# Mutating a nanobody against ribonuclease VapC

The target is ribonuclease VapC from Acidobacteriota.

Target sequence: MSVGRKPSVSSPVVLDTSAIVALLDEEPGADLVRSVIFNAAISAVTLAEAYSILSKRGQDGIAALSEIRFAIEHVIPFTEDQAETAGALRGPTKHAGLSLGDRACIALAIALGVELYTADRIWATLNLPCTIKLIR

Starting nanobody, numbered sequentially along the chain: EVQLQESGGGLVQAGGSLRLSCAASGRTSSIFLMGWFRQAPGKEREFVAEIFLSSGRTYYADSVKGRFTISRDNAKNTVYLQMNSLKPEDTAVYYCAALYRDGTRITYWGQGTQVTVSS

Folding the sequences together gives this model.
Amino acid sequence: MSVGRKPSVSSPVVLDTSAIVALLDEEPGADLVRSVIFNAAISAVTLAEAYSILSKRGQDGIAALSEIRFAIEHVIPFTEDQAETAGALRGPTKHAGLSLGDRACIALAIALGVELYTADRIWATLNLPCTIKLIR
Amino acid sequence: EVQLQESGGGLVQAGGSLRLSCAASGRTSSIFLMGWFRQAPGKEREFVAEIFLSSGRTYYADSVKGRFTISRDNAKNTVYLQMNSLKPEDTAVYYCAALYRDGTRITYWGQGTQVTVSS
């Protein structure tokens, strides 16, 4: 981790929906996510899932996500190349029940060549072509 | 262009208290979040506390809840970290961070201030 008196650039990390929920709900692992969030990226699909969860929780949840959204450095569009990767991930991950949204998140981490932070332990058991970091 | 200046670090015995200050200067009106992080030798930098400047909402790492308090003085563009009941495990360099938004998001870091807690 860089330590500096001025802005520095390091490889980002990708957060999945469960990492975002951990922040919203102050679950175990939230501290680790807060330690990296200023250098984090999320898929636009992950952001959509987070807003979908908030539609069930009302205005306080929306305000909290807005603050978290501002803390996240990058929201990355879901591209055609990422769609191809997410499609190819279906077979290797179908036994674990990963949704299209989950595969879009993984596709982003693969595309950026960076670690993916998640609370979902099942992801660490898959032989994914990106490094999985469990937040708890 | 934002500059952050930490102060207030030092040597203190376990059970003691310190107050850290982080004064922001420059284009401070676009800062929306300020916080404290710490890094002990050989360890990753870790989150300590943060405050969202518009809402006043605060968050604390589990390891410091109940002992540390983050607060702000908007007139001075300064945030404080009141650290009570200090433990040797709190020994670290403490860094102030500010998240600035003006079209793009920029994270500014201070130079750090050493806190050493002796047993």
């Amino acid at each position: 981790m860089s330590v500096g008196r001025k802005p520095s650039v390091s490889s980002p990390v990708v957060l999945d929906t469960s990492a975002i929920v951990a922040l919203l709900d102050e679950e175990p692992g939230a501290d680790l996510v807060r330690s990296v969030i200023f250098n984090a990226a999320i898929s636009a699909v992950t952001l959509a899932e987070a807003y979908s969860i908030l539609s069930k929780r009302g205005q306080d949840g929306i305000a909290a996500l807005s603050e978290i959204r501002f803390a996240i450095e990058h929201v990355i569009p879901f591209t055609e190349d990422q769609a191809e990767t997410a499609g190819a991930l279906r077979g290797p991950t179908k036994h674990a029940g990963l949704s299209l949204g989950d595969r879009a998140c993984i596709a982003l981490a693969i595309a950026l060549g960076v670690e993916l932070y998640t609370a979902d332990r099942i992801w660490a058991t898959l032989n994914l072509p990106c490094t999985i970091k469990l937040i708890r | 262009e934002v500059q952050l200046q930490e102060s207030g670090g030092g040597l203190v015995q376990a059970g003691g208290s310190l107050r850290l200050s982080c004064a922001a200067s420059g284009r401070t009106s676009s800062i929306f979040l300020m916080g404290w992080f710490r890094q002990a030798p050989g360890k990753e930098r870790e989150f300590v506390a943060e405050i969202f400047l518009s809402s006043g909402r605060t968050y604390y790492a589990d390891s410091v809840k109940g002992r540390f308090t983050i607060s702000r003085d908007n007139a001075k563009n300064t945030v404080y970290l009141q650290m009570n009941s200090l433990k040797p495990e709190d020994t670290a360099v403490y860094y102030c961070a500010a998240l600035y938004r003006d079209g793009t998001r920029i994270t500014y870091w201070g130079q750090g201030t050493q806190v050493t807690v002796s047993s």

All structures and effects here come from computational prediction, and none is measured.

## Step 1

Q: The starting design is the first reference. Its CDR2 residues Phe52 and Arg57 meet the target's Glu67, by packing and a salt bridge respectively, while Leu99 in CDR3 touches the target's Phe38 and Ala71. With Phe52 to Tyr, Arg57 to Asn and Leu99 to Phe, would the binder lose grip?

A: Yes, its predicted grip loosens sharply, and no reliable binding arrangement emerges. Neutral Asn cannot form the salt bridge, a plausible cause, though the mutations are not separated.

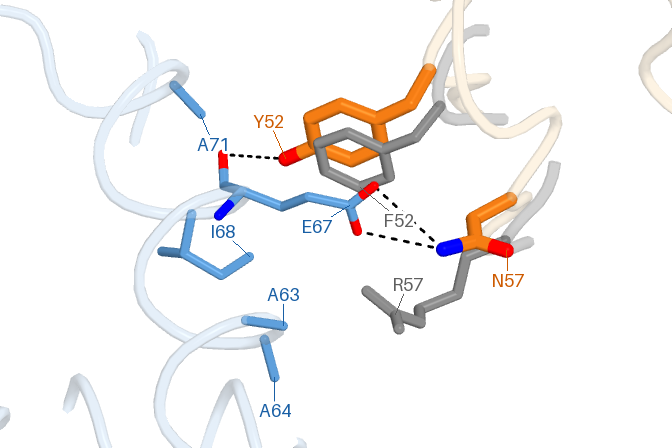
Arg57 to Asn and Phe52 to Tyr near the target's Glu67 and Ala71, with old side chains gray, new ones orange and target residues blue. The close-ups each come from a single predicted structure, whose polar contacts are dashed; the text goes by what most predictions agree on, which may be fewer bonds.

## Step 2

Q: The binder's Ser55, in CDR2, hydrogen-bonds to the target's Glu67 alongside Phe52. Does combining Phe52 to Arg, Ser55 to Tyr and Leu99 to Ile make a weaker or stronger partner?

A: Much weaker, the prediction suggests, with no dependable placement on the target. Arg could pair with Glu67 in principle, but losing a ring, enlarging Ser55 and reshaping Leu99 may together spoil the fit.

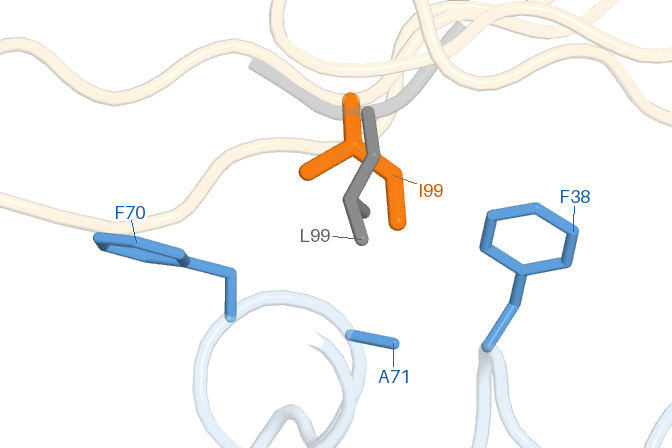
Leu99 to Ile near the target's Phe38, Phe70 and Ala71.

## Step 3

Q: The binder's Phe32, in CDR1, rests on the target's Phe70, Arg57 pairs with the target's Glu67, and Tyr108 in CDR3 has no lasting contact. Can a variant with Phe32 to Leu, Arg57 to Lys and Tyr108 to His out-bind the reference?

A: No, it is predicted to fall far short, and its position is uncertain. Lys keeps the charge but lacks Arg's broad hydrogen-bonding group, and Leu gives up ring-to-ring packing. Either could matter.

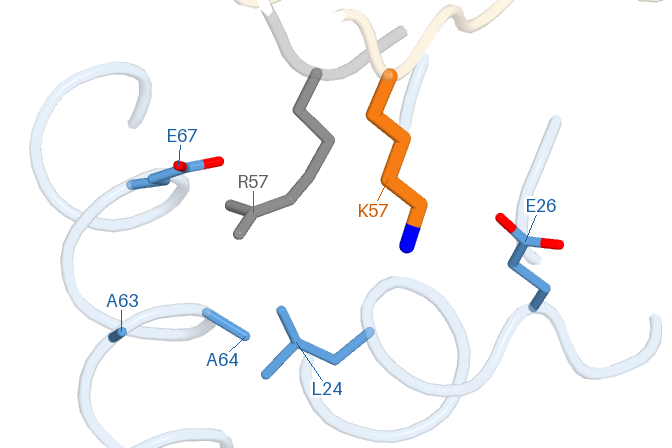
Arg57 to Lys near the target's Glu26, Ala64 and Glu67.

## Step 4

Q: The binder's Phe52 lies against the target's helix at Glu67. Will Phe52 to Trp alone let it engage more strongly?

A: No, it is predicted to engage less strongly. Trp still touches Glu67 and also reaches the target's Ala71, so the contacts do not explain the decline. The larger ring may be hard to accommodate in this particular design.

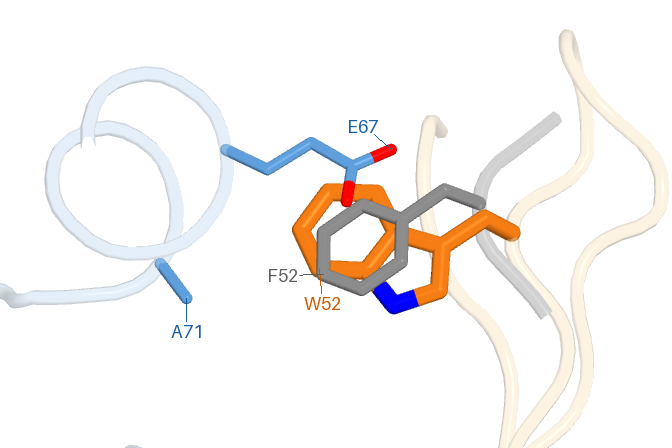
Phe52 to Trp beside the target's Glu67 and Ala71.

## Step 5

Q: In the binder's CDR2, Tyr59 lies against the target's Glu26 and Arg34, and Arg57 bridges to the target's Glu67. Is binding lost with Arg57 to Lys and Tyr59 to Lys?

A: Yes, predicted binding declines steeply, leaving no trustworthy complex. Lys59 might suit Glu26, but it removes a flat packing surface and brings positive charge toward Arg34. Lys57 may share the blame.

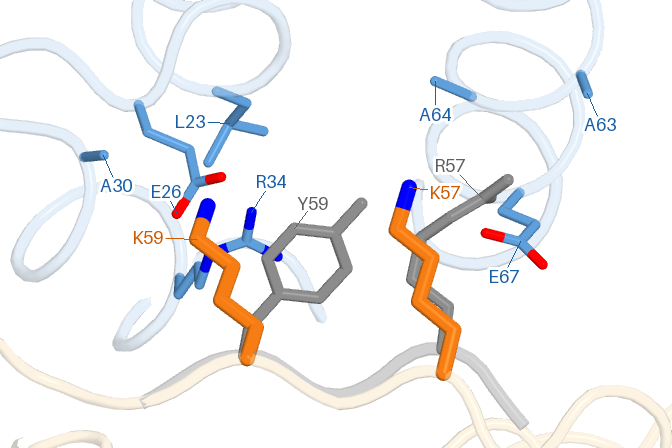
Tyr59 to Lys and Arg57 to Lys, laid onto the earlier design's pose, near the target's Glu26, Arg34 and Glu67.

## Step 6

Q: In the binder's CDR3, Arg101 touches the target's Phe70, while Arg105 hydrogen-bonds to the Phe70 backbone and leans on the target's Glu73. Would Arg101 to Gly and Arg105 to Gly cost the binder its grip?

A: Yes, the computed grip is far looser, with no clear docking position. Gly has no side chain to cover Phe70, and probably makes the loop floppier too.

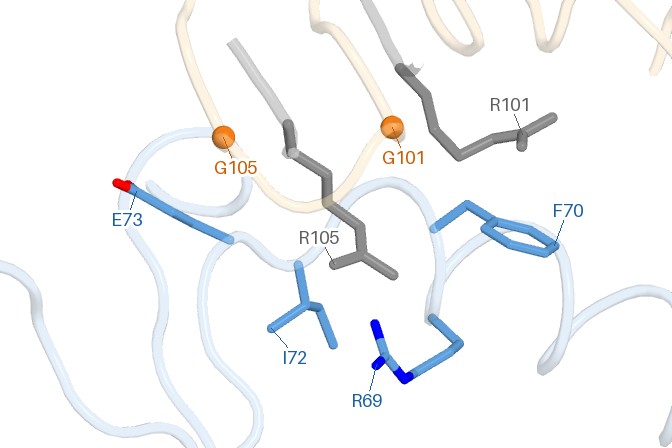
Arg105 to Gly and Arg101 to Gly near the target's Arg69, Phe70 and Glu73.

## Step 7

Q: The binder's Phe52 sets an aromatic ring against the target's Glu67. Is the Phe52 to Met variant a weaker or stronger partner?

A: Far weaker, it appears from the prediction, which cannot place it reliably. Met is hydrophobic but flexible, so this single mutation suggests that the site depends on a rigid, flat ring.

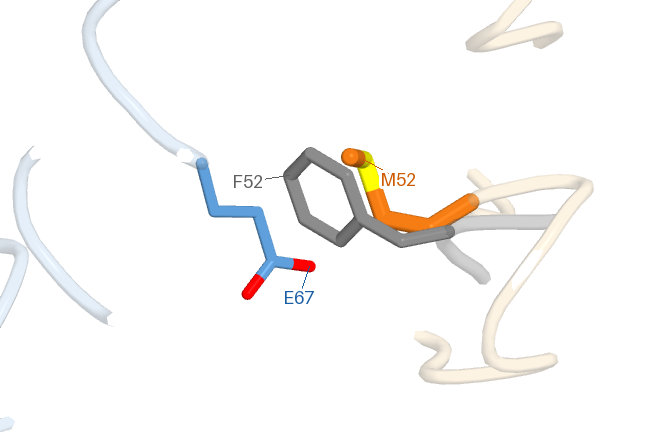
Phe52 to Met beside the target's Glu67.

## Step 8

Q: The binder's Leu33, in CDR1, touches the target's Phe38, and Tyr59 covers the target's Glu26 and Arg34. Can Leu33 to Phe with Tyr59 to Gln out-bind the reference?

A: No, predicted binding falls well short, and no convincing complex forms. Phe may crowd Phe38, or Gln may fail to replace the Tyr ring's packing.

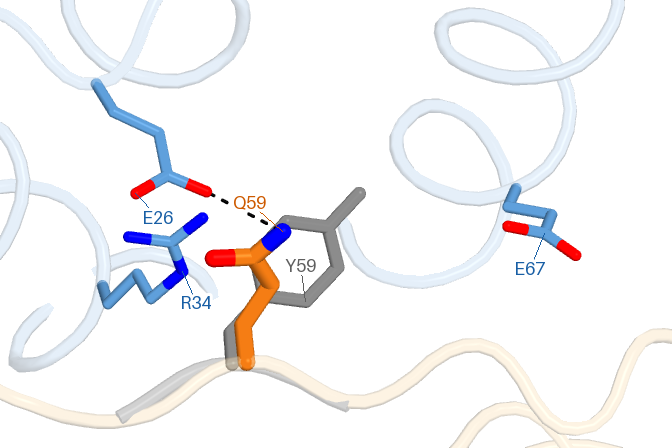
Tyr59 to Gln near the target's Glu26, Arg34 and Glu67.

## Step 9

Q: The binder's Thr107, in CDR3, sits against Phe38 in a target loop. Will Thr107 to Val let the binder engage more strongly?

A: Yes, much more strongly in the prediction, and this variant becomes the reference. Val touches the same Phe38. It has nearly Thr's shape, with a methyl in place of the hydroxyl, so it probably keeps the fit while avoiding the cost of burying a polar group against a greasy ring.

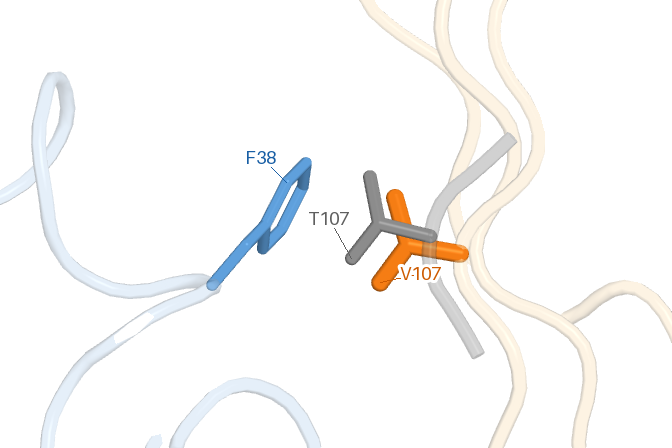
Thr107 to Val against the target's Phe38.

## Step 10

Q: The binder now carries Val107. Its Met34, in CDR1, has no consistent target contact, and Phe52 still meets the target's Glu67. Is binding lost with Met34 to Ile and Phe52 to Trp?

A: No, predicted binding improves, and both mutations join the reference. Trp52 spans the target's Glu67, Phe70 and Ala71, while Ile34 stays off the target. The binder's Tyr59 gains a hydrogen bond to Glu67, its Leu99 shifts from Phe38 to Phe70, and its Phe32 leaves Phe70.

Trp52 alone was unfavorable in step 4, so its value seems to depend on context. Ile34, Val107 or both may help seat the larger ring.

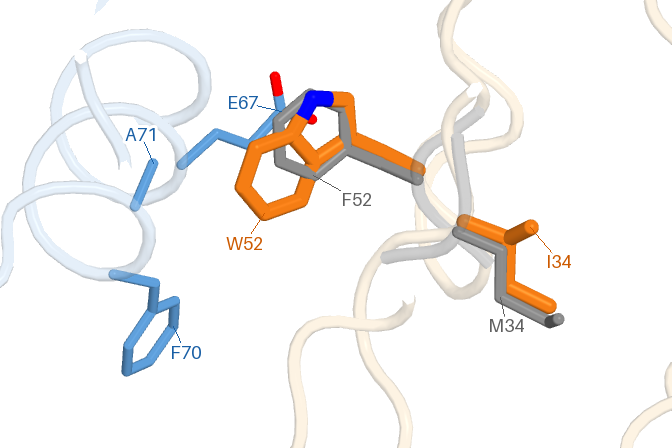
Phe52 to Trp and Met34 to Ile, with the target's Glu67, Phe70 and Ala71.

## Step 11

Q: The binder's Arg101 touches the target's Phe70 and lies near the target's positive Arg69. Leu53 and Thr58, in CDR2, make no regular contact. Would Leu53 to Phe, Thr58 to Ile and Arg101 to Asp loosen the grip?

A: No, the predicted grip tightens, and all three are carried forward. Asp101 still touches Phe70 and removes the like-charge pairing with Arg69. That is a plausible benefit, although Phe53 and Ile58, still off the target, could help indirectly.

Elsewhere, the binder's Phe32 returns to Phe70 and its Tyr108 reaches the target's Gly4. Its Tyr59 loses the bond to Glu67, and its Trp109 leaves Phe38.

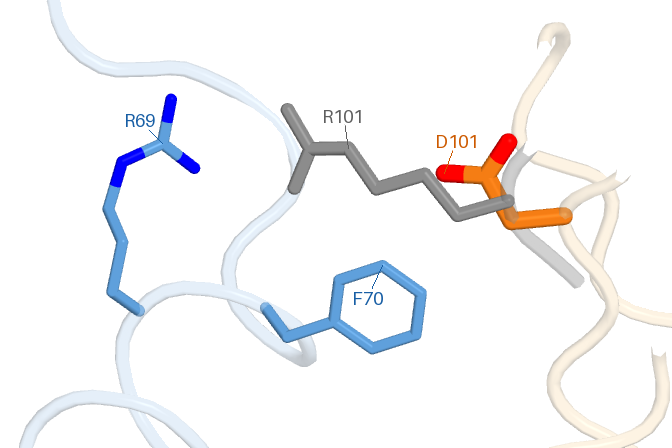
Arg101 to Asp near the target's Arg69 and Phe70.

## Step 12

Q: The binder's Tyr100 and Thr104, both in CDR3, have no persistent target contact. Do Tyr100 to Trp and Thr104 to Gly make a weaker or stronger partner?

A: Apparently neither: predicted binding is about level, so the reference stands. Neither new residue engages the target, which probably explains the tolerance. The binder's Arg57 picks up the target's Ala64 without evident benefit.

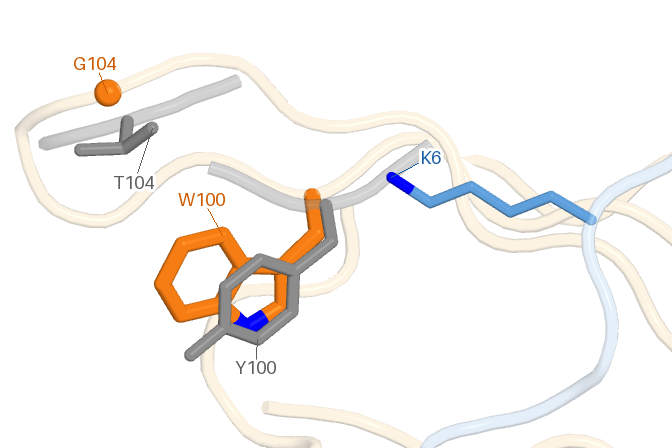
Thr104 to Gly and Tyr100 to Trp, with the target's Lys6.

## Step 13

Q: The binder's Tyr59 lies on the target's Glu26 and Arg34, Arg105 bonds to the backbone of the target's Phe70, and neighboring Ile106 has no stable contact. Can Tyr59 to Asp, Arg105 to Tyr and Ile106 to Met out-bind the reference?

A: No, the variant is predicted to fall far behind, without a credible binding position. Asp loses the ring and may repel Glu26, while Tyr may be unable to reproduce Arg's backbone bond.

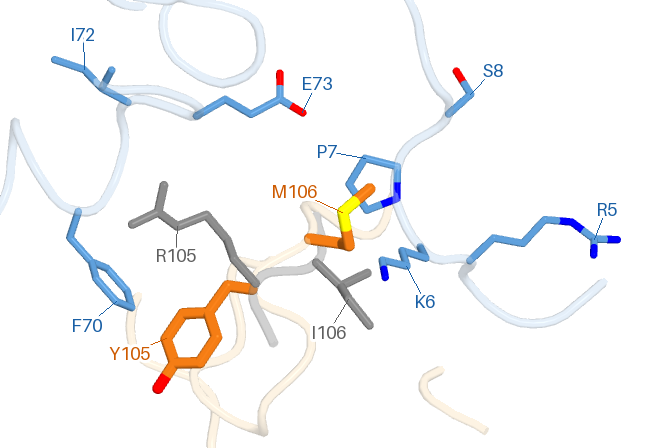
Arg105 to Tyr and Ile106 to Met, laid onto the earlier design's pose, near the target's Arg5, Phe70 and Glu73.

## Step 14

Q: The binder's Tyr100 stays clear of the target. Will Tyr100 to Trp by itself give stronger engagement?

A: No, predicted engagement is about as strong, and the reference is unchanged. The binder's Arg57 and Trp109 gain contacts with the target's Ala64 and Phe38 respectively, but Trp100 seems to have nothing to pack against there.

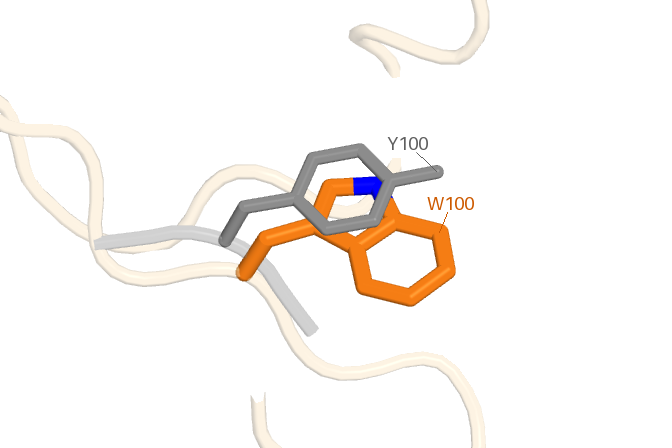
Tyr100 to Trp, with no target residue close enough to draw.

## Step 15

Q: The binder's Trp52 covers the target's Glu67, Phe70 and Ala71. In CDR3, Ala97 grazes the target's Phe38 and Arg105 bonds to the Phe70 backbone. Is binding lost with Trp52 to Asp, Ala97 to Val and Arg105 to Met?

A: Yes, computed binding drops heavily, and the binder's placement becomes unreliable. Asp replaces a broad ring with negative charge beside Glu67, Met cannot donate a side-chain hydrogen bond, and Val may crowd Phe38. Any of these could contribute.

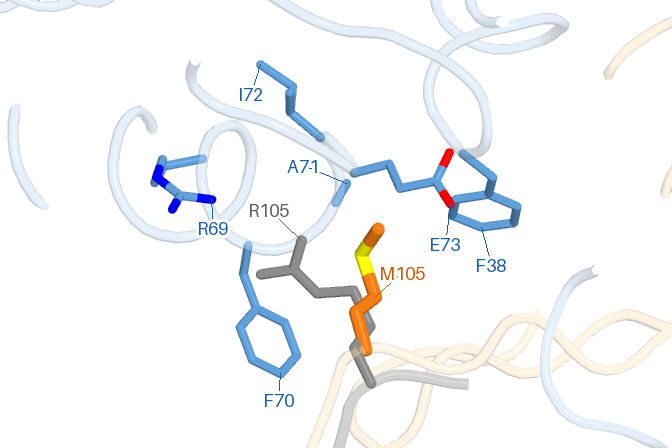
Arg105 to Met, laid onto the earlier design's pose, near the target's Phe70, Ile72 and Glu73.

## Step 16

Q: The binder's Arg57, Asp101 and Val107 meet the target's Glu67, Phe70 and Phe38 respectively. With Arg57 to Leu, Asp101 to Leu and Val107 to Leu, would it lose grip?

A: Yes, the predicted grip loosens greatly. Leu101 and Leu107 keep their aromatic partners, but Leu57 only brushes Glu67. The missing salt bridge is the clearest suspect, although the other mutations may also disturb the fit.

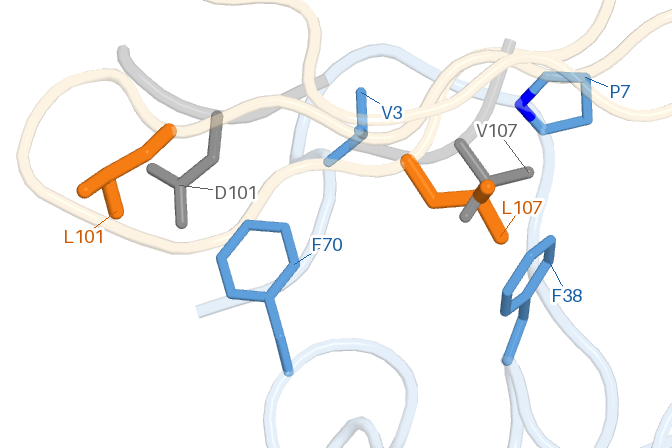
Val107 to Leu and Asp101 to Leu near the target's Phe38 and Phe70.

## The resulting design

The best design comes from step 11 and carries Met34 to Ile, Phe52 to Trp, Leu53 to Phe, Thr58 to Ile, Arg101 to Asp and Thr107 to Val. It is predicted to bind far better than the starting nanobody, with a confidently modelled interface.

Final sequence: EVQLQESGGGLVQAGGSLRLSCAASGRTSSIFLIGWFRQAPGKEREFVAEIWFSSGRIYYADSVKGRFTISRDNAKNTVYLQMNSLKPEDTAVYYCAALYDDGTRIVYWGQGTQVTVSS

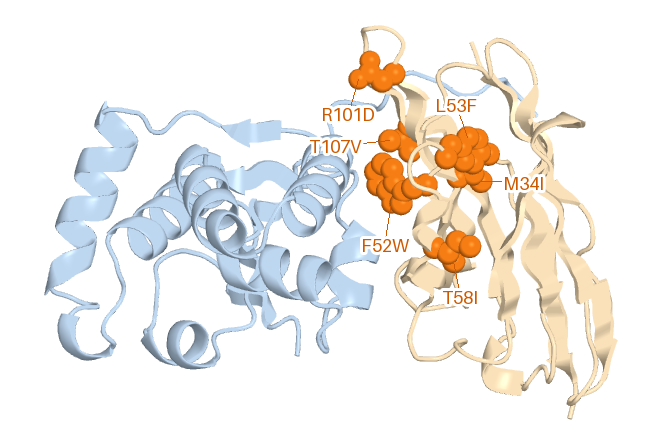
The final complex, with the target pale blue, the binder pale orange and side chains that differ from the start as orange spheres.

## What this target wants

The predictions favor nonpolar cover for the target's Phe38, supplied by the binder's Leu33, Phe37 and Val107. Val in place of Thr107 is the clearest isolated gain.

Along the target's helix from Glu67 to Ala71, they favor an aromatic ring at binder position 52, with Trp succeeding only in company with Ile34 and Val107. The binder's Ser55 and Arg57 give Glu67 polar partners, while Phe32, Leu99 and Asp101 surround Phe70 and Arg105 bonds to its backbone. Near the target's Arg69, Asp101 appears preferable to Arg.

At the target's Arg34, the favored design keeps the salt bridge from binder Glu50 and the rings of Phe47 and Tyr59, though positions 47 and 50 are never varied.

The predictions argue against losing the ring at binder position 52. Every variant replacing Arg57, Tyr59 or Arg105 also fares far worse, though always alongside other mutations. Extra bulk at position 100, away from the target, brings no predicted gain.